# Fitting a nanobody to a DUF1579 protein

Aromatic rings, small aliphatic side chains and exposed loop backbone make different demands on a binder. It must cover greasy surface without crowding it, and without stranding polar groups away from water. This site, on a DUF1579 domain-containing protein from Myxococcota, presents all three.

The target: MARLIDIASAPTTPFEPTNHHTRLVALAGLWEGQTTTWLDPNAPAEESRIEMRVESVLGGRFLRIQYASVIIGKPHAGEMLVAYEKDEQRYSLAWIDSFHTGSALMLSTGTRAPSVDGAISVLGSYAAGDQRWGWRTVIHPHPERLVIEAVNIAPDGTEYPALKTQLARV

The starting nanobody: EVQLVESGGGLVQPGGSLRLSCVGSGRFFSAPGMGWYRQAPGQEPEFLARIIRPGVKTYADSVKGRFTISRDLAKSTVYLQMDYLKPEDTAVYYCNAGFFGEKKDAWGQGTQVTVSS

This is the structural model for those sequences.
Amino acid sequence: MARLIDIASAPTTPFEPTNHHTRLVALAGLWEGQTTTWLDPNAPAEESRIEMRVESVLGGRFLRIQYASVIIGKPHAGEMLVAYEKDEQRYSLAWIDSFHTGSALMLSTGTRAPSVDGAISVLGSYAAGDQRWGWRTVIHPHPERLVIEAVNIAPDGTEYPALKTQLARV
Amino acid sequence: EVQLVESGGGLVQPGGSLRLSCVGSGRFFSAPGMGWYRQAPGQEPEFLARIIRPGVKTYADSVKGRFTISRDLAKSTVYLQMDYLKPEDTAVYYCNAGFFGEKKDAWGQGTQVTVSS
């Protein structure tokens, strides 16, 4: 093998981006900031520093987000792959994280989103004993300020904060 | 692999108290749902209490007001405080843990609780 393959720059057949793909590409770069994590309602939320690399990959088809941080005094890292599915007119997000998903991959999907106005919202779930809870991730894209939030959703629909990550460009 | 070990069971008189502990290994400290079940001989397993990632606690009606679930994420431990114990609480007590993206919970081997005079 003569060269290492880097999917951020690997040649592919041409891709015709929508405005949704264009706004995702605009987020590419290096980011740093803080994550607020809610793990216990009887304790203060945990604050941690986070570093994030965002790349457009496969000719602008997807956004790859890689990050590193600390949670409960332990190193923690993760990755998200964000898509806008042209035929379905919806966002989807695949998530892996050394603390939150462990060895699993969480797939979250949005509803129909033909307009580029507003935030990107996708819904996944997790097992908690014999219950199934929802997990909603919301990305507020902005070229200079990136906010990513998550909430836990109980089976009865009650929402509990989970994460809020606030980032500025490096 | 997650391994769960219960402890704190034993023999106690009616009206007494016990505190059960469940210590986990691996990614137990990140489990979004942790709970306690019990099983008496010849009976189906009974849900008792659960604590979910945001700290929400739920209890079966049969133990509400008498049992309290808690956790210490730094120690990878979940607890069940059992007060005002009755002979009907006699059972093997199991802890369990659920994880993102998985269909099957992890379970401990159980600890015996016997309530008798």
């Amino acid at each position: 093998m003569a060269r290492l393959i880097d999917i951020a720059s690997a040649p592919t057949t041409p891709f015709e981006p929508t405005n949704h793909h264009t706004r995702l590409v605009a987020l590419a770069g290096l980011w740093e900031g803080q994550t607020t994590t809610w793990l216990d309602p009887n304790a203060p939320a945990e604050e941690s520093r986070i570093e994030m690399r965002v790349e457009s990959v496969l000719g602008g088809r997807f956004l790859r987000i890689q990050y590193a941080s600390v949670i409960i005094g332990k190193p923690h890292a993760g990755e998200m792959l964000v898509a806008y599915e042209k035929d379905e007119q919806r966002y989807s997000l695949a998530w892996i994280d050394s603390f939150h998903t462990g060895s699993a991959l969480m797939l979250s999907t949005g509803t129909r989103a033909p307009s580029v106005d507003g935030a990107i919202s996708v819904l996944g779930s997790y097992a908690a004993g014999d219950q199934r809870w929802g997990w909603r991730t919301v990305i507020h894209p902005h070229p200079e300020r990136l906010v990513i939030e998550a909430v836990n959703i109980a089976p009865d629909g009650t929402e509990y904060p989970a994460l809020k990550t606030q980032l500025a460009r490096v | 692999e997650v391994q769960l070990v219960e402890s704190g069971g034993g023999l106690v008189q009616p009206g007494g108290s016990l505190r059960l502990s469940c210590v986990g290994s691996g990614r137990f400290f990140s489990a979004p749902g942790m709970g306690w079940y019990r099983q008496a001989p010849g009976q189906e397993p009974e849900f008792l209490a659960r604590i979910i990632r945001p700290g929400v606690k739920t209890y079966a009606d049969s133990v509400k007001g008498r049992f309290t679930i808690s956790r210490d994420l730094a120690k990878s431990t979940v607890y069940l405080q059992m007060d005002y114990l009755k002979p009907e609480d006699t059972a093997v007590y199991y802890c369990n843990a659920g994880f993102f993206g998985e269909k099957k919970d992890a379970w401990g081997q159980g600890t015996q609780v016997t309530v008798s005079s």

All structures and binding effects here are computed, not measured, so they are plausible guesses. Numbering runs sequentially along each chain, rather than by an antibody scheme. Substitutions are always in the binder, and each candidate is built on and compared with the running best.

## 1. F99L

Q: What does F99L do in CDR3?

A: Predicted affinity is essentially unchanged, and the starting design stays. Binder Phe99 only grazes target Ala127, and leucine finds no lasting contact. The binder also loses Arg50's salt bridge to target Asp130 and Arg53's hydrogen bond to target His100, at no apparent net cost.

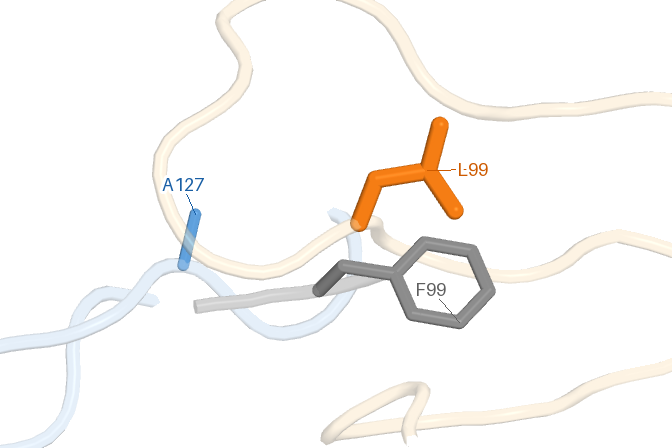
F99L beside target Ala127, with the old side chain gray, the new one orange and target residues blue. The close-ups each come from a single predicted structure, whose polar contacts are dashed; a bond that most other predictions lack is treated as absent in the text.

## 2. F29Y and R50Y

Q: How do F29Y in CDR1 and R50Y in CDR2 fare together?

A: The pair is predicted to strengthen binding and becomes the running best. Binder Tyr29 lies against target Lys74 and Phe99, as phenylalanine did. Binder Tyr50 trades the salt bridge to target Asp130 for packing on Ala128 and Gly129. Exposed salt bridges often contribute little, but neither substitution can be credited separately.

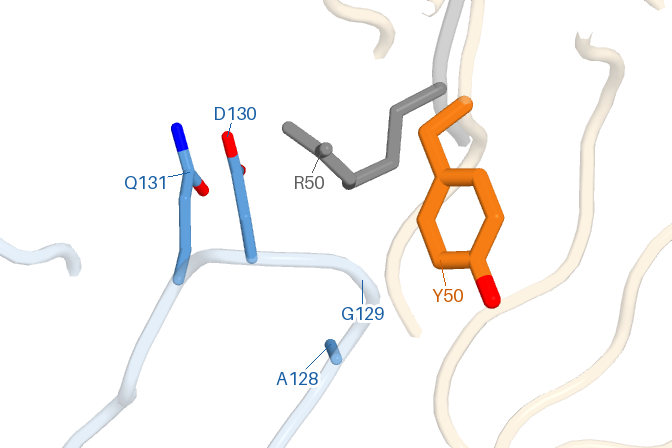
R50Y with target Ala128, Gly129, Asp130 and Gln131.

## 3. P32I

Q: What follows from P32I in CDR1?

A: Predicted affinity increases greatly, and Ile32 is carried forward. Binder Pro32 rested on target Tyr126, while isoleucine also reaches Ala128. Its branched hydrocarbon probably covers this nonpolar patch more fully than proline's compact ring.

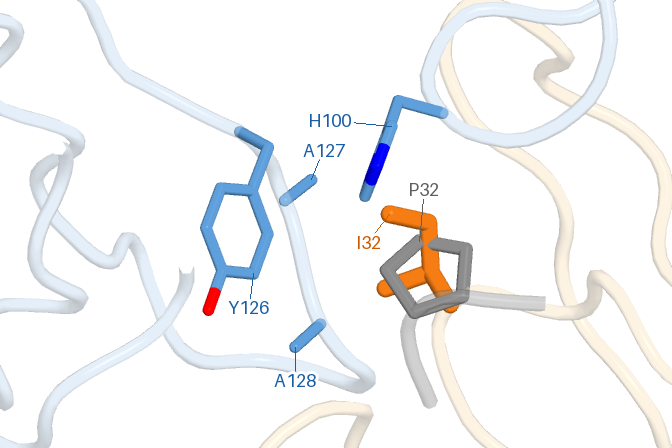
P32I with target His100, Tyr126, Ala127 and Ala128.

## 4. Y29W and S30T

Q: Do Y29W and S30T, both in CDR1, change the picture?

A: Predicted binding stays about level, so neither is kept. Binder Trp29 adds target Ile71 to tyrosine's partners, Ile72, Lys74 and Phe99. Binder Thr30 meets target Phe99 as serine did. Any gain may be offset as binder Ile32 leaves target Ala128 and binder Leu73 leaves target Leu39.

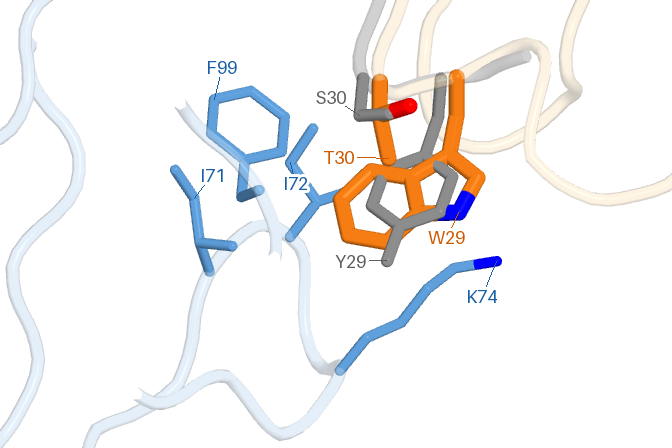
Y29W and S30T with target Ile71, Ile72, Lys74 and Phe99.

## 5. I32Q

Q: What happens with I32Q in CDR1?

A: It is predicted to weaken binding sharply, so Ile32 stays. Glutamine keeps target Tyr126 but misses Ala128. Binder Ile52 also loses that alanine, and binder Arg53 loses its packing and backbone hydrogen bond with target His100. A polar amide seems to suit this patch poorly and unsettle its neighbours.

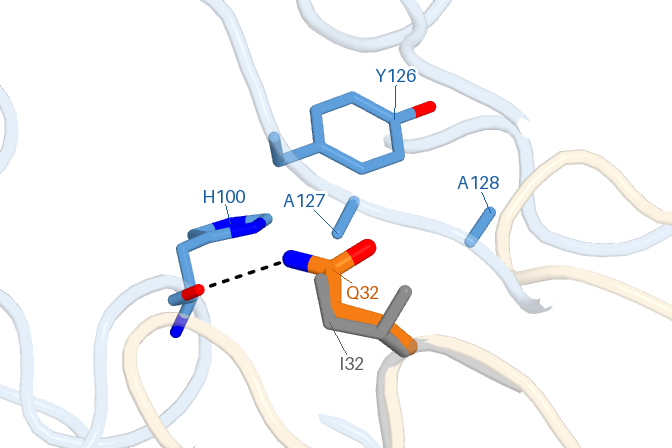
I32Q with target His100, Tyr126, Ala127 and Ala128.

## 6. G55Y

Q: How does CDR2 respond to G55Y?

A: Predicted affinity decreases steeply, and the candidate is dropped. Binder Gly55 just brushes target Leu39, Asp40 and Pro41. Tyrosine presses against these, plus Trp38 and Tyr160, while binder Tyr29 loses target Ile72. The added contacts do not explain the decline, though the ring may crowd the site, or the loop may need glycine's backbone freedom.

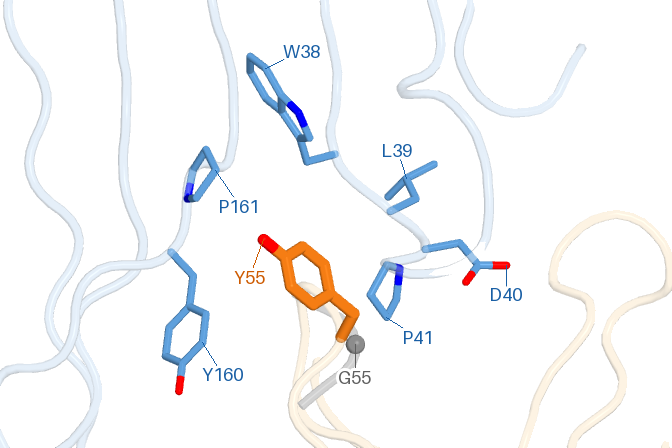
G55Y with target Trp38, Leu39, Asp40, Pro41, Tyr160 and Pro161.

## 7. I32F

Q: What is the effect of I32F in CDR1?

A: A large loss of affinity is predicted, leaving Ile32 in place. Phenylalanine contacts target His100 and Tyr126 instead of Tyr126 and Ala128, and binder Arg53 again loses its hold on target His100. Hydrophobicity alone appears insufficient: of the residues tried here, isoleucine alone bridges target Tyr126 and Ala128.

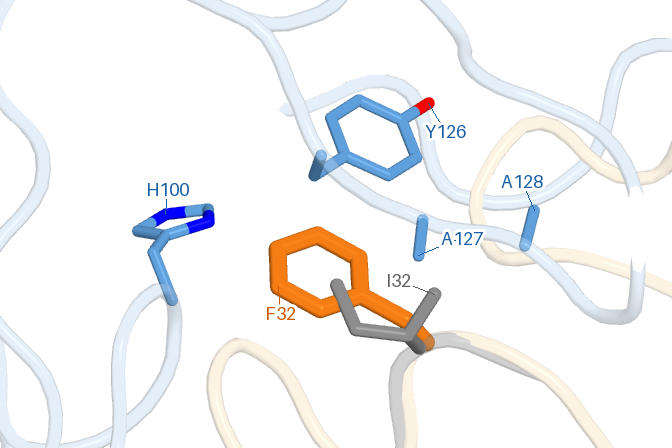
I32F with target His100, Tyr126, Ala127 and Ala128.

## 8. S30V and I52F

Q: What about S30V in CDR1 with I52F in CDR2?

A: Predicted affinity hardly moves, and the running best stands. Binder Val30 sits against target Phe99, like serine. Binder Phe52 keeps isoleucine's contacts with target Ala128 and Trp133 and adds Gln131. The extra bulk seems tolerated but brings no net benefit.

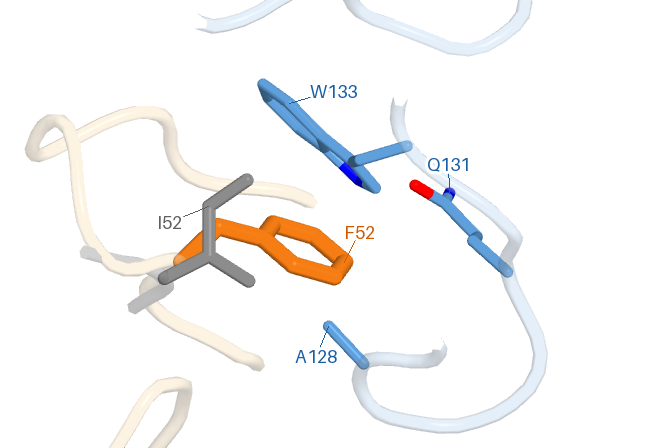
I52F with target Ala128, Gln131 and Trp133.

## 9. G98Q

Q: What does G98Q do in CDR3?

A: It is predicted to strengthen binding and joins the running best. Binder Gly98 had no stable partner, whereas glutamine hydrogen-bonds to the backbone of target Gly129. Exposed backbone is a natural partner for an amide, and this bond plausibly outweighs binder Ile32 losing target Ala128.

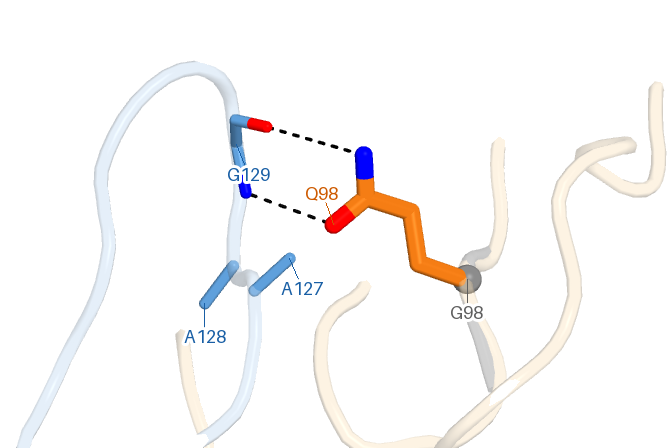
G98Q with target Ala127, Ala128 and Gly129.

## 10. F100I and E102L

Q: How do F100I and E102L fare in CDR3?

A: Predicted affinity decreases, and both are discarded. Binder Phe100 spans target Thr101, Ala104, Leu105, Met106 and Tyr126, but isoleucine retains only Thr101 and Tyr126. Binder residue 102 merely skims target Ser103 in either form. The missing ring is the likelier cause, although it is not tested alone.

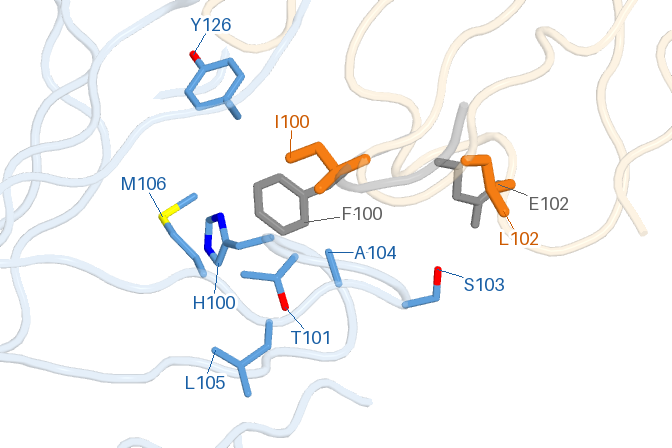
F100I and E102L with target His100, Thr101, Ser103, Ala104, Leu105, Met106 and Tyr126.

## 11. V56T and F100L

Q: What comes of V56T in CDR2 with F100L in CDR3?

A: Together they are predicted to weaken binding, and neither is kept. Binder Thr56 preserves valine's contacts with target Trp133 and Tyr160. Binder Leu100 gives up target Ala104, Leu105 and Met106, while the binder backbone at 100 and 101 gains hydrogen bonds to target Ser103. These apparently cannot replace the ring's packing, though threonine's polarity may also cost something.

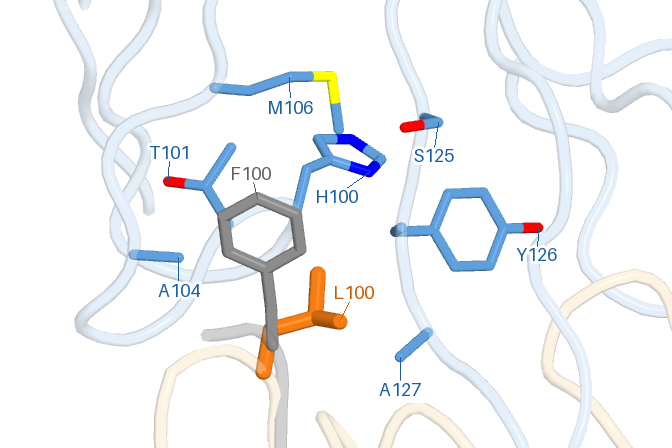
F100L with target His100, Thr101, Ala104, Met106, Ser125, Tyr126 and Ala127.

## 12. Y50N

Q: Does Y50N in CDR2 make a difference?

A: No real change in affinity is predicted, so Tyr50 stays. Tyrosine leans on target Gly129, which asparagine scarcely reaches, while binder Gln98 picks up target Ala128. The ring therefore looks dispensable in this setting.

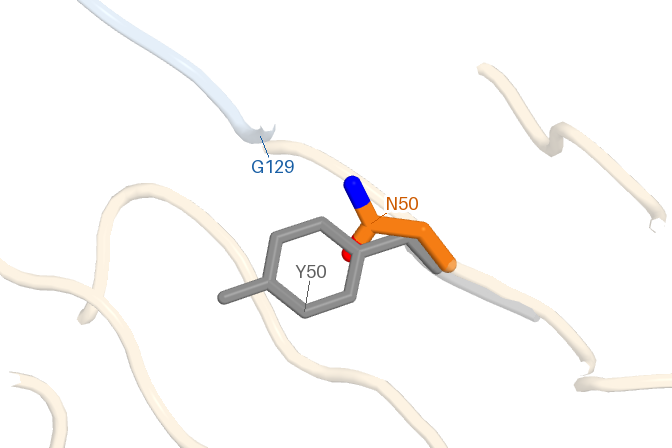
Y50N beside target Gly129.

## 13. Y29W and R53Q

Q: What happens when Y29W in CDR1 accompanies R53Q in CDR2?

A: The candidate is predicted to weaken binding and is set aside. Binder Trp29 keeps target Lys74 and Phe99 but loses Ile72. Binder Arg53 lay against target His100 and hydrogen-bonded to its backbone, whereas the shorter glutamine makes only glancing contacts. Since Trp29 was tolerated in candidate 4, arginine's removal is the stronger suspect.

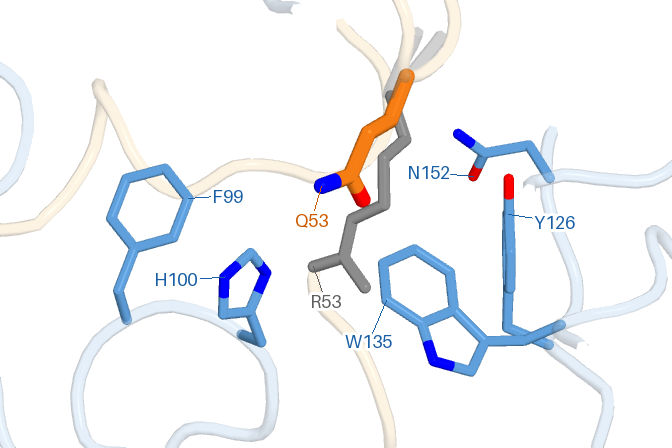
R53Q with target Phe99, His100, Tyr126, Trp135 and Asn152.

## 14. G33L and Y50N

Q: What does G33L in CDR1 do alongside Y50N in CDR2?

A: Predicted affinity increases, and both are carried forward. Binder Leu33 packs against target Ala128, where glycine had no lasting contact, and binder Ile32 regains that alanine. Binder Asn50 gives up tyrosine's contact with target Gly129. Because Y50N alone was neutral, leucine's nonpolar cover probably supplies the gain, perhaps using room that tyrosine vacates.

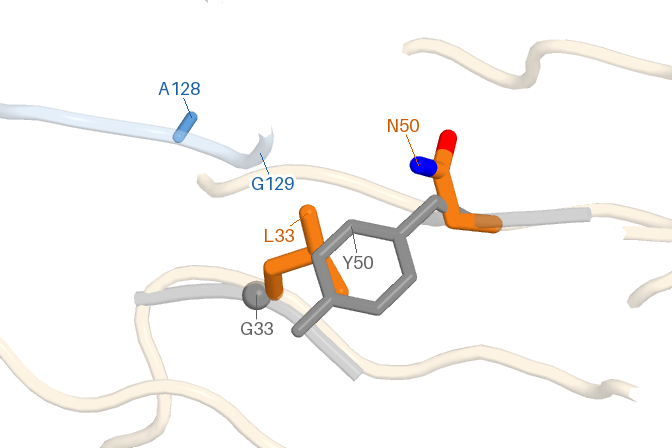
G33L and Y50N with target Ala128 and Gly129.

## 15. L33N and P54L

Q: How do L33N in CDR1 and P54L in CDR2 fare?

A: Predicted affinity decreases, so the running best is retained. Binder Asn33 loses target Ala128 and only brushes Gly129. Binder Leu54 keeps proline's partners, target Trp133, Asn152 and Tyr160, and adds a backbone hydrogen bond with Asp40.

Elsewhere, binder Arg53 gains a hydrogen bond to target Phe99's backbone and binder Gln98 reaches target Ala128, but binder Ile32 and Leu73 lose target Ala128 and Leu39, respectively. Lost nonpolar packing may dominate, though the substitutions cannot be separated.

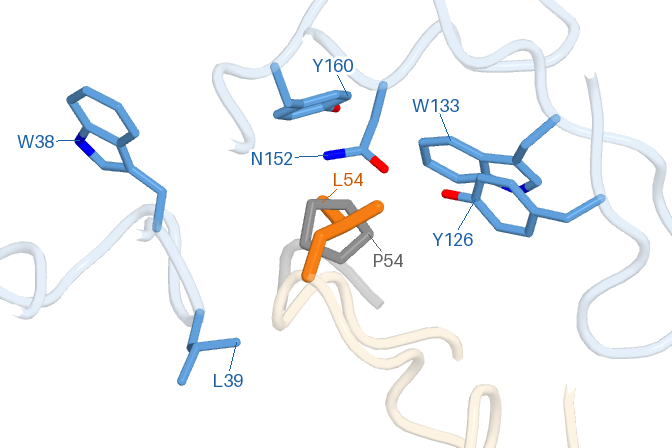
P54L with target Trp38, Leu39, Tyr126, Trp133, Asn152 and Tyr160.

## 16. Y29V

Q: What is the effect of Y29V in CDR1?

A: Predicted binding is much the same, and Tyr29 remains. Valine retains target Ile72 but not Lys74 or Phe99, suggesting that the ring's wider reach adds little.

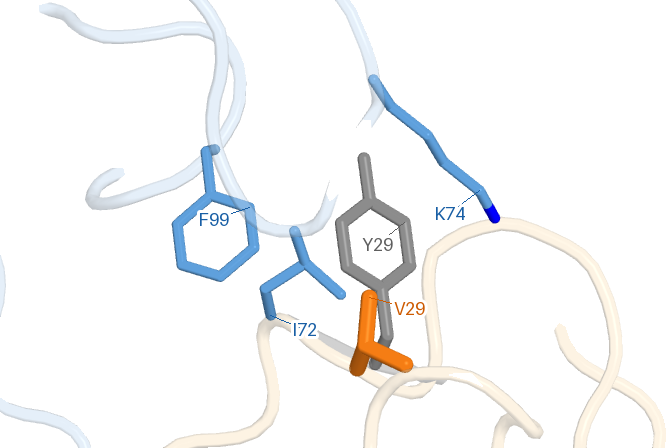
Y29V with target Ile72, Lys74 and Phe99.

## What this target wants

The best design overall is candidate 14, carrying F29Y, P32I, G33L, R50N and G98Q. Its interface is modelled with confidence, and it is predicted to bind far more strongly than the starting nanobody.

The final sequence: EVQLVESGGGLVQPGGSLRLSCVGSGRFYSAILMGWYRQAPGQEPEFLANIIRPGVKTYADSVKGRFTISRDLAKSTVYLQMDYLKPEDTAVYYCNAQFFGEKKDAWGQGTQVTVSS

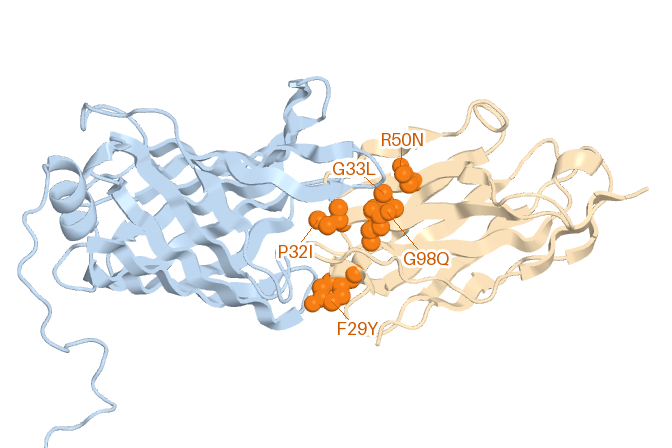
The final complex, with the target pale blue, the binder pale orange and side chains that differ from the start as orange spheres.

The predictions favor aliphatic side chains at binder positions 32 and 33, with isoleucine bridging target Tyr126 and Ala128 and leucine covering Ala128. They also favor keeping the ring of binder Phe100, which spreads across target Thr101, Ala104, Leu105, Met106 and Tyr126. Polar groups appear useful where they reach backbone: binder Gln98 at target Gly129, and probably binder Arg53 at target His100.

Binder Ile52, Pro54 and Val56 provide nonpolar packing around target Trp133, while framework Arg71 and Leu73 meet target Leu39, though none is tested alone. Binder positions 29, 30, 50 and 99 seem more forgiving.

The predictions argue against glutamine or phenylalanine at binder position 32, tyrosine in place of binder Gly55 and, less certainly, smaller side chains at binder positions 53 and 100. Here, a side chain's fit appears to matter more than how much it touches.